# Nanobody variants against a bacterial thioredoxin family protein

The target was a bacterial thioredoxin family protein: MLFRKKEENNENKNTRIKVLGSGCSKCNELEKNTKEVLKDLNIDEEVAHIKDFKEIMKYGVMTTPVLLVDEKILVSGRVPNIKELKELIQENI

The starting nanobody, numbered sequentially along its chain, was: EVQLVESGGGLVKPGGSLRLSCAASGFTVSGNNTAWFRQAPGKEREFVSAIEPNGKIEYADSVKGRFTISRDNAKNSLYLQMNSLRAEDTAVYYCAAEVKTNDDIAVFYWGQGTLVTVSS

Here is the predicted structure of the unmutated complex.
């Protein structure tokens, strides 16, 4: 019963950067790649991973995984490589 | 092709009841996450209730004890029984589904909505 709660509670609605997805492998990969890019860019922002489908549906998205920055959809239904993701984040953060 | 078609909306007095139906095609209701949302005029769309393939059910606090979600696998349909209706329940009600693909992504589908008006 350890540690499960920490991962499930990474849903901070005030966080600028959000990954939407129900914990699939592509959803986790997008989260991982996003964190790597933030580290590479020295951006001290948290990434919230919203996994509950009823919460995800409130965003009105058509597909997951989704990356949001300041409520704008940067990525939907795919996982960009690190180079593309870095460009997307730099343009919108 | 995935479609969700809601029906059963209408005008009802406070304290009354309505039953909403959502006919699904292109996926199975029993095999996917399905939900009801609503949107009142000038407000954001809000969660009402959901049912998961394993039968787990959730309700928004504002509707607990008054609304009941159910499904009929043979008719491939989702239902919302709404009792003890209040003026605050006036909204367009949407059926929604999260349909997972073979590519480990999900596609979200919405119906066109059905209007429920609770008014004296």
């Amino acid at each position: 019963m350890l540690f499960r709660k920490k991962e499930e509670n990474n849903e901070n609605k005030n966080t600028r950067i959000k990954v939407l997805g129900s914990g699939c492998s592509k959803c986790n990969e997008l989260e991982k790649n996003t964190k790597e890019v933030l580290k590479d860019l020295n951006i001290d922002e948290e990434v919230a991973h919203i996994k509950d489908f009823k919460e995800i549906m409130k965003y009105g998205v058509m597909t997951t995984p989704v990356l949001l920055v300041d409520e704008k959809i940067l990525v939907s239904g795919r996982v960009p490589n690190i180079k593309e993701l870095k460009e997307l984040i730099q343009e919108n953060i | 092709e995935v479609q969700l078609v809601e029906s059963g909306g209408g005008l009802v007095k406070p304290g009354g009841s309505l039953r909403l139906s959502c006919a699904a095609s292109g996926f199975t209701v029993s095999g996917n996450n399905t939900a009801w949302f609503r949107q009142a005029p000038g407000k954001e769309r809000e969660f009402v209730s959901a049912i998961e393939p394993n039968g787990k059910i959730e309700y928004a606090d504002s509707v607990k004890g008054r609304f009941t979600i159910s499904r009929d696998n043979a008719k491939n349909s989702l239902y919302l029984q709404m009792n003890s209706l209040r003026a605050e329940d006036t909204a367009v009600y949407y059926c929604a589904a999260e349909v997972k693909t073979n590519d480990d992504i999900a596609v979200f589908y919405w119906g066109q909505g059905t209007l429920v008006t609770v008014s004296s």

All structures and binding effects were model predictions, which experiments might not bear out.

## Step 1: A50N + D103E

The A50N + D103E form was predicted to perform on a par with the starting design, which remained the running best. In the binder's CDR2, asparagine lay against target F53 as alanine had, while the longer acid at CDR3 position 103 still only grazed target K26.

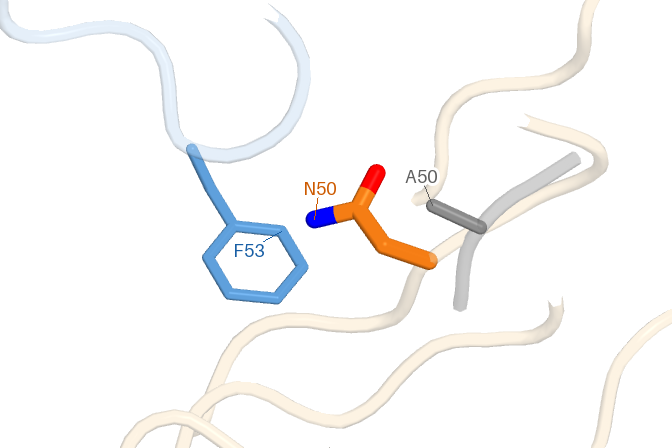
A50N beside target F53, with the old side chain in gray, the new one in orange and the target in blue. Dashes in these pictures mark polar contacts in a single prediction; the text counts only contacts that most of the models share.

## Step 2: N33F + A35W + F108G

With N33F + A35W + F108G, predicted binding was greatly diminished, and no reliable complex emerged. Binder F108 had nestled among target I56, M57 and M62 to T64. Removing its ring probably emptied that site, although the two new aromatics may also have crowded target F53.

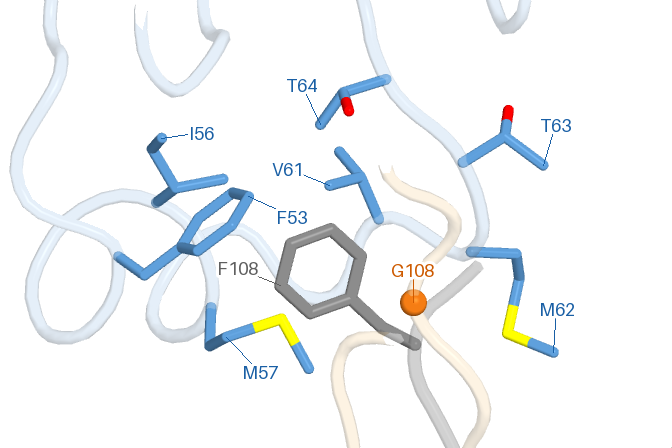
F108G with target F53, I56, M57 and V61 to T64.

## Step 3: A35L + N102D

In the model, A35L + N102D made the binder stickier toward the target, and this became the running best. Binder A35 had scarcely reached target F53, whereas leucine met F53, K54 and M57. Position 102 made no lasting contact in either form, so better hydrophobic filling at 35 was the likelier explanation, though neither mutation was tested alone.

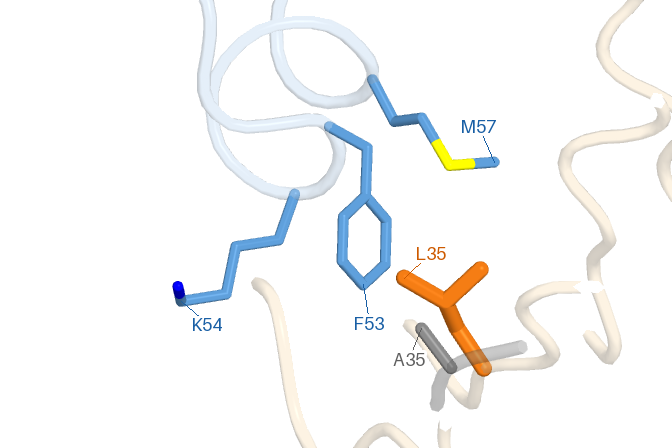
A35L with target F53, K54 and M57.

## Step 4: N33V + D103F

N33V + D103F weakened predicted affinity and was not kept. Valine still rested on target F53, but the backbone hydrogen bond from binder position 103 to target K26 disappeared, while binder D104 gained a bond to that lysine's backbone. Losing a negative charge near the lysine, or the polar amide at 33, could have been responsible.

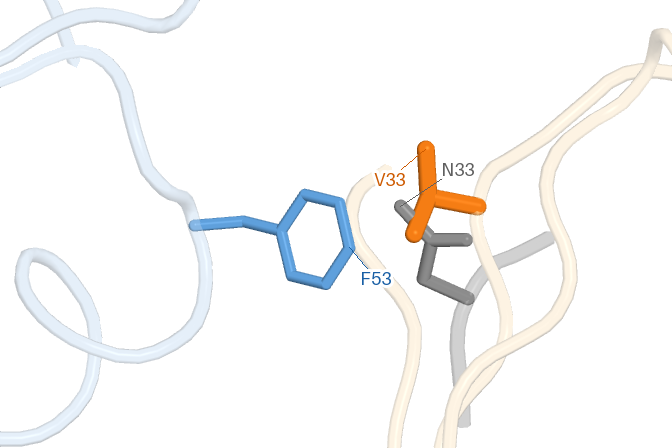
N33V beside target F53.

## Step 5: N33Y

With N33Y, the binder was predicted to bind far less tightly, so asparagine stayed. Tyrosine kept the contact with target F53, but binder E52 lost its own, and binder F108 parted from target T63. The large ring may have shifted the binder enough to disturb packing elsewhere.

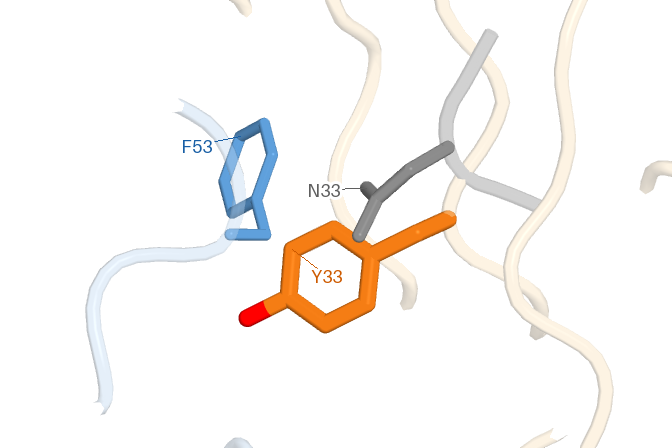
N33Y beside target F53.

## Step 6: E98M + K100Y

The computed result for E98M + K100Y was poorer binding, and the pair was dropped. Both binder positions had been marginal to the interface; methionine now packed against target F53, and tyrosine hydrogen-bonded to target S22. These added contacts did not explain the decline.

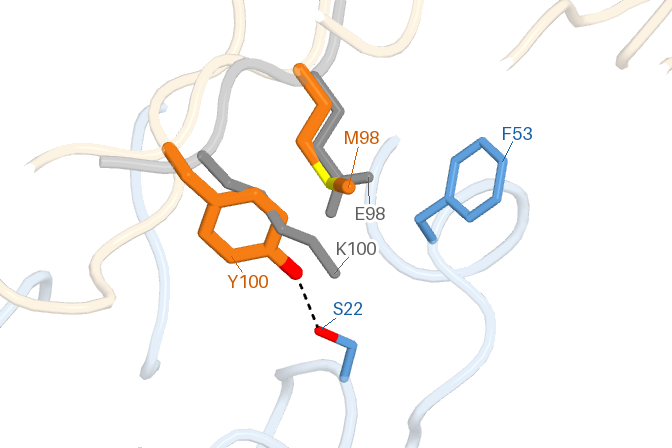
E98M + K100Y with target S22 and F53.

## Step 7: L35G + A97R + E98D

The L35G + A97R + E98D form was predicted to perform far worse than the running best and could not be placed with confidence. Glycine removed the side chain that had spanned target F53, K54 and M57. Arginine also introduced bulk and charge near the nonpolar M57, so more than one cause was plausible.

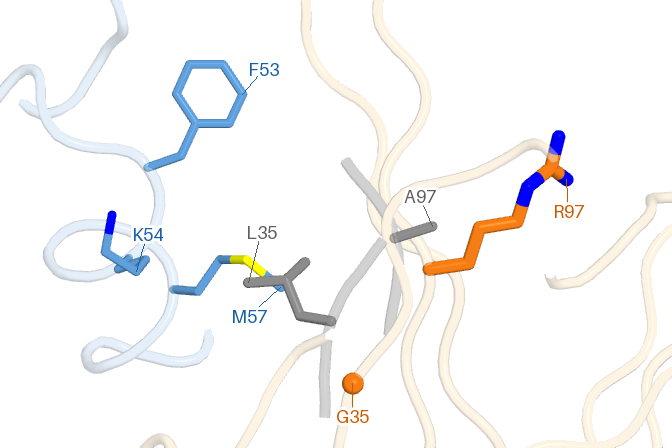
L35G + A97R with target F53, K54 and M57.

## Step 8: A96V + I105A

In the presence of A96V + I105A, modelled binding was diminished, and neither mutation was retained. Valine, like alanine, only brushed target M57. Binder I105 had leaned on target T64 and P65, which A105 hardly reached, and binder F108 lost contact with target V61 and T63. This suggested that the isoleucine helped to seat CDR3.

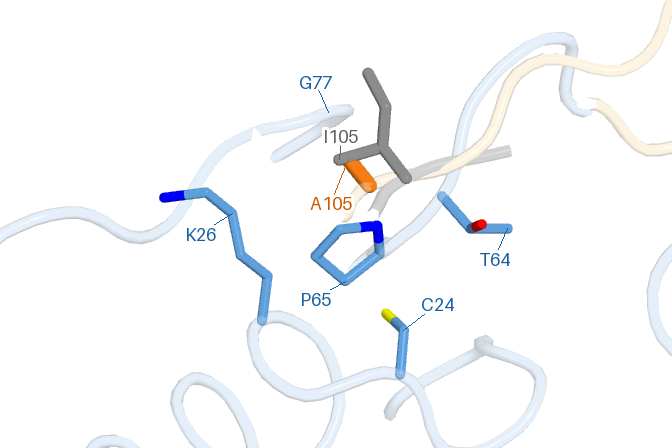
I105A with target C24, K26, T64, P65 and G77.

## Step 9: E98L + V107H + F108H

E98L + V107H + F108H rendered the binder less sticky in the prediction and was set aside. Leucine gained contact with target M57, and H107 lay on target T63 as valine had. H108 kept the backbone pairing with target M62 and added a hydrogen bond to the V61 backbone, but it packed only against M57 and M62. A smaller, more polar ring probably suited this largely nonpolar site less well.

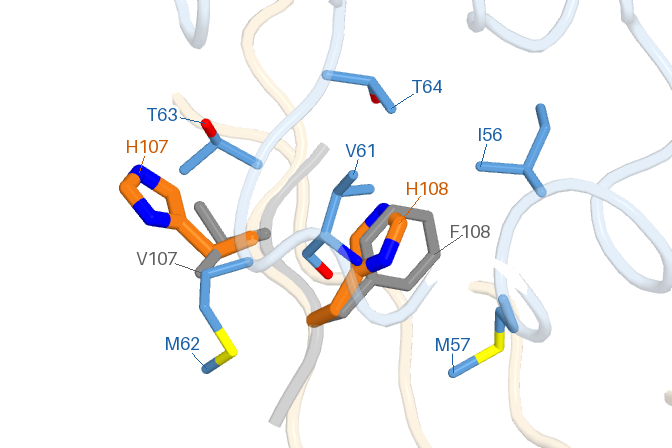
V107H + F108H with target I56, M57 and V61 to T64.

## Step 10: A50W + E58Q

A50W + E58Q sharply weakened predicted affinity and was rejected. Glutamine reduced the binder's salt bridge with target K54 to a hydrogen bond. Tryptophan still touched target F53, but binder E52 no longer did, and binder F108 lost packing against target M62 and T63. Crowding, the missing charge or both could have accounted for the result.

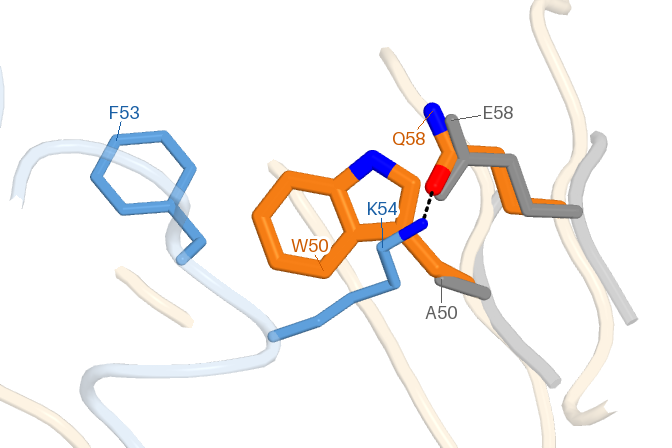
A50W + E58Q with target F53 and K54.

## Step 11: D103Q + D104L + F108W

With D103Q + D104L + F108W, the binder was expected to bind far less tightly than the running best, and its placement was uncertain. The mutations removed two acids near target S25 and K26, including a side chain that had hydrogen-bonded to the serine. Tryptophan may also have been too large for the site that binder F108 occupied.

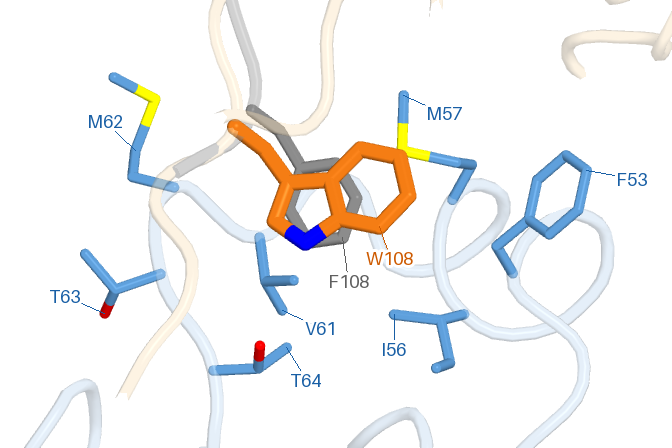
F108W with target F53, I56, M57 and V61 to T64.

## Step 12: N33S + D104S

For N33S + D104S, the prediction was poorer binding, leaving the running best unchanged. Binder S33 still met target F53. S104 kept a hydrogen bond to target S25 and touched K26, but lacked the aspartate's contacts with C24 and the S25 backbone. The cost could not be assigned to either serine.

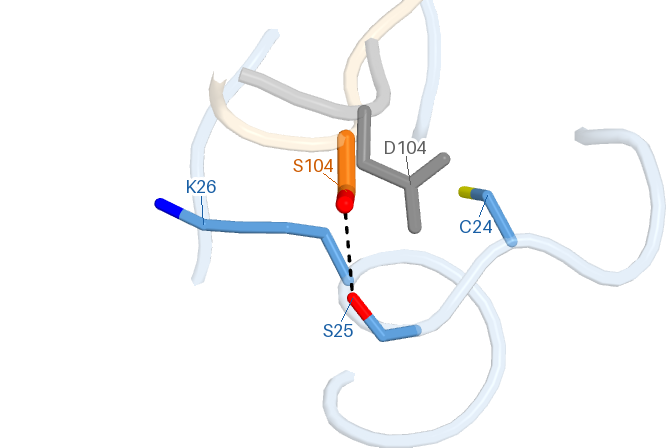
D104S with target C24, S25 and K26.

## Step 13: D104G

The D104G form was predicted to perform better than the running best and replaced it. The aspartate's contacts with target C24 and S25 gave way to a hydrogen bond between the backbones of G104 and target K26, and binder I105 now lay against that lysine. Glycine's small size and flexibility probably let the loop settle closer.

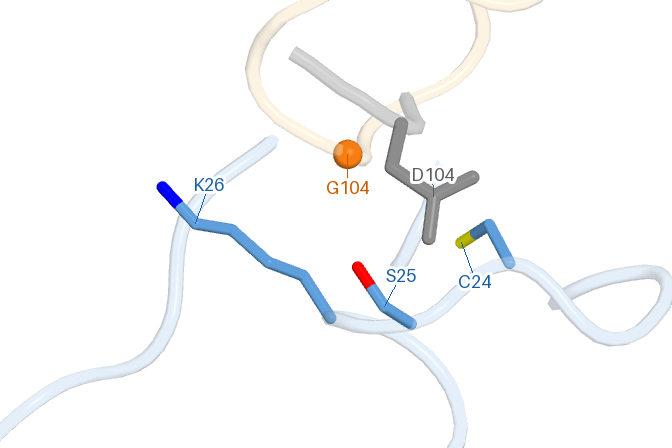
D104G with target C24, S25 and K26.

## Step 14: N33D + D103E + G104R

In the presence of N33D + D103E + G104R, computed binding fell steeply, and the variant, which gave no dependable complex, was discarded. Arginine may have prevented the close backbone approach to target K26, while aspartate at binder position 33 would have put a charge beside target F53.

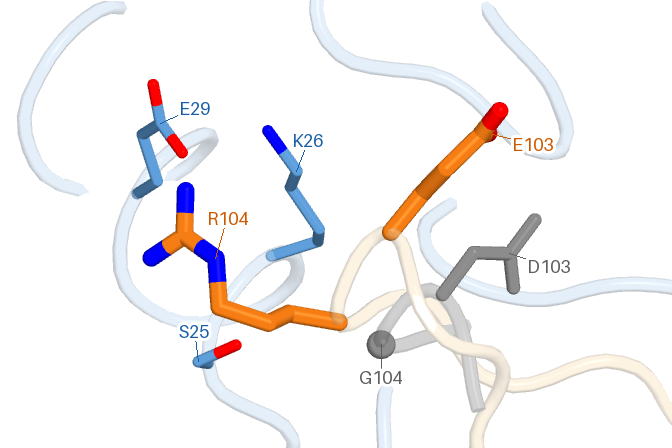
D103E + G104R with target S25, K26 and E29.

## Step 15: E52W + E98H + F108W

E52W + E98H + F108W left the modelled binder much less sticky and was not carried forward. Binder E52 had touched target F53, and E98 had hydrogen-bonded to target S22, but the new contacts could not be reliably determined. A second large decline involving F108W was consistent with a size limit at that position, without proving one.

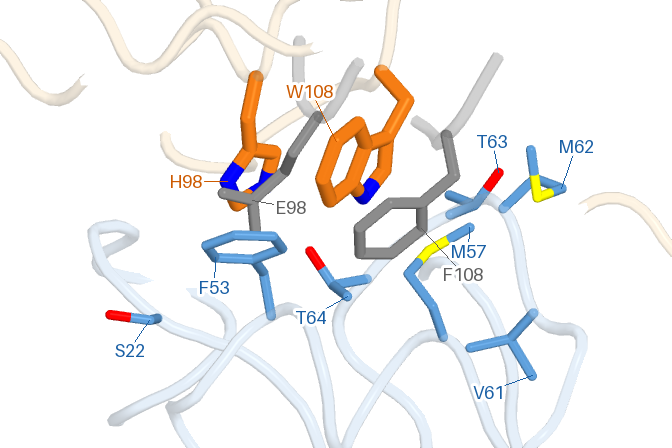
E98H + F108W with target S22, F53, M57 and V61 to T64.

## Step 16: L35A + A96W + V107H

With L35A + A96W + V107H, the binder was predicted to bind more tightly and became the running best. Position 35 gave up its packing, but W96 reached target F53 and M57, where alanine had only skimmed the methionine. H107 preserved the contact with target T63. Target F53 exchanged binder N33 and E52 for framework residues F37 and F47, and binder W110 gained target M62. Tryptophan plausibly took over the leucine's role, with A35 making room, although no variant isolated this effect.

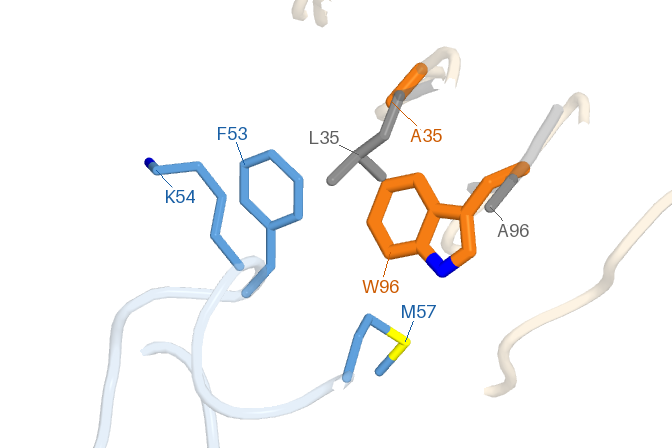
L35A + A96W with target F53, K54 and M57.

## A96W + N102D + D104G + V107H and what the target favored

The best design overall carried these four mutations and was predicted to bind far better than the start, with a confidently modelled interface: EVQLVESGGGLVKPGGSLRLSCAASGFTVSGNNTAWFRQAPGKEREFVSAIEPNGKIEYADSVKGRFTISRDNAKNSLYLQMNSLRAEDTAVYYCWAEVKTDDGIAHFYWGQGTLVTVSS

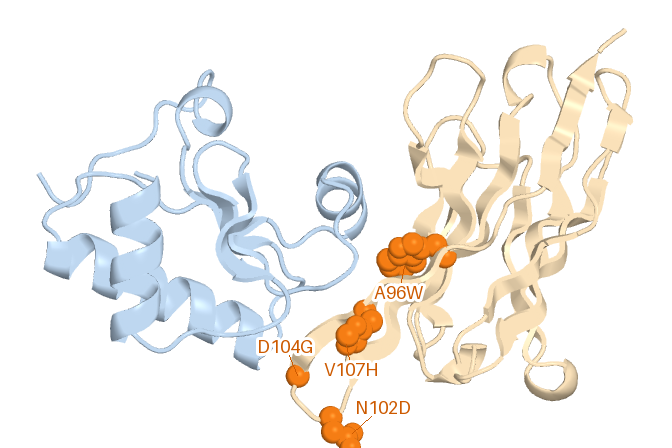
The final complex, with the target in pale blue, the binder in pale orange and side chains differing from the start as orange spheres.

The predictions favored hydrophobic cover for target F53 and M57, supplied by binder F37, F47 and W110 together with leucine at 35 or, in the best design, tryptophan at 96 with alanine at 35. They favored phenylalanine at 108 against target I56, M57 and V61 to T64, with the backbones of binder positions 106 and 108 bonded to target T64 and M62. Glycine was preferred at 104, and the best designs kept isoleucine at 105, a small residue at 50 and glutamate at 58 opposite target K54. Position 107 accepted valine or histidine.

The predictions disfavored tyrosine at 33. On the weaker evidence of combined mutations, they also argued against replacing F108, shortening I105, neutralizing E58, or placing bulky side chains at binder positions 50 and 104.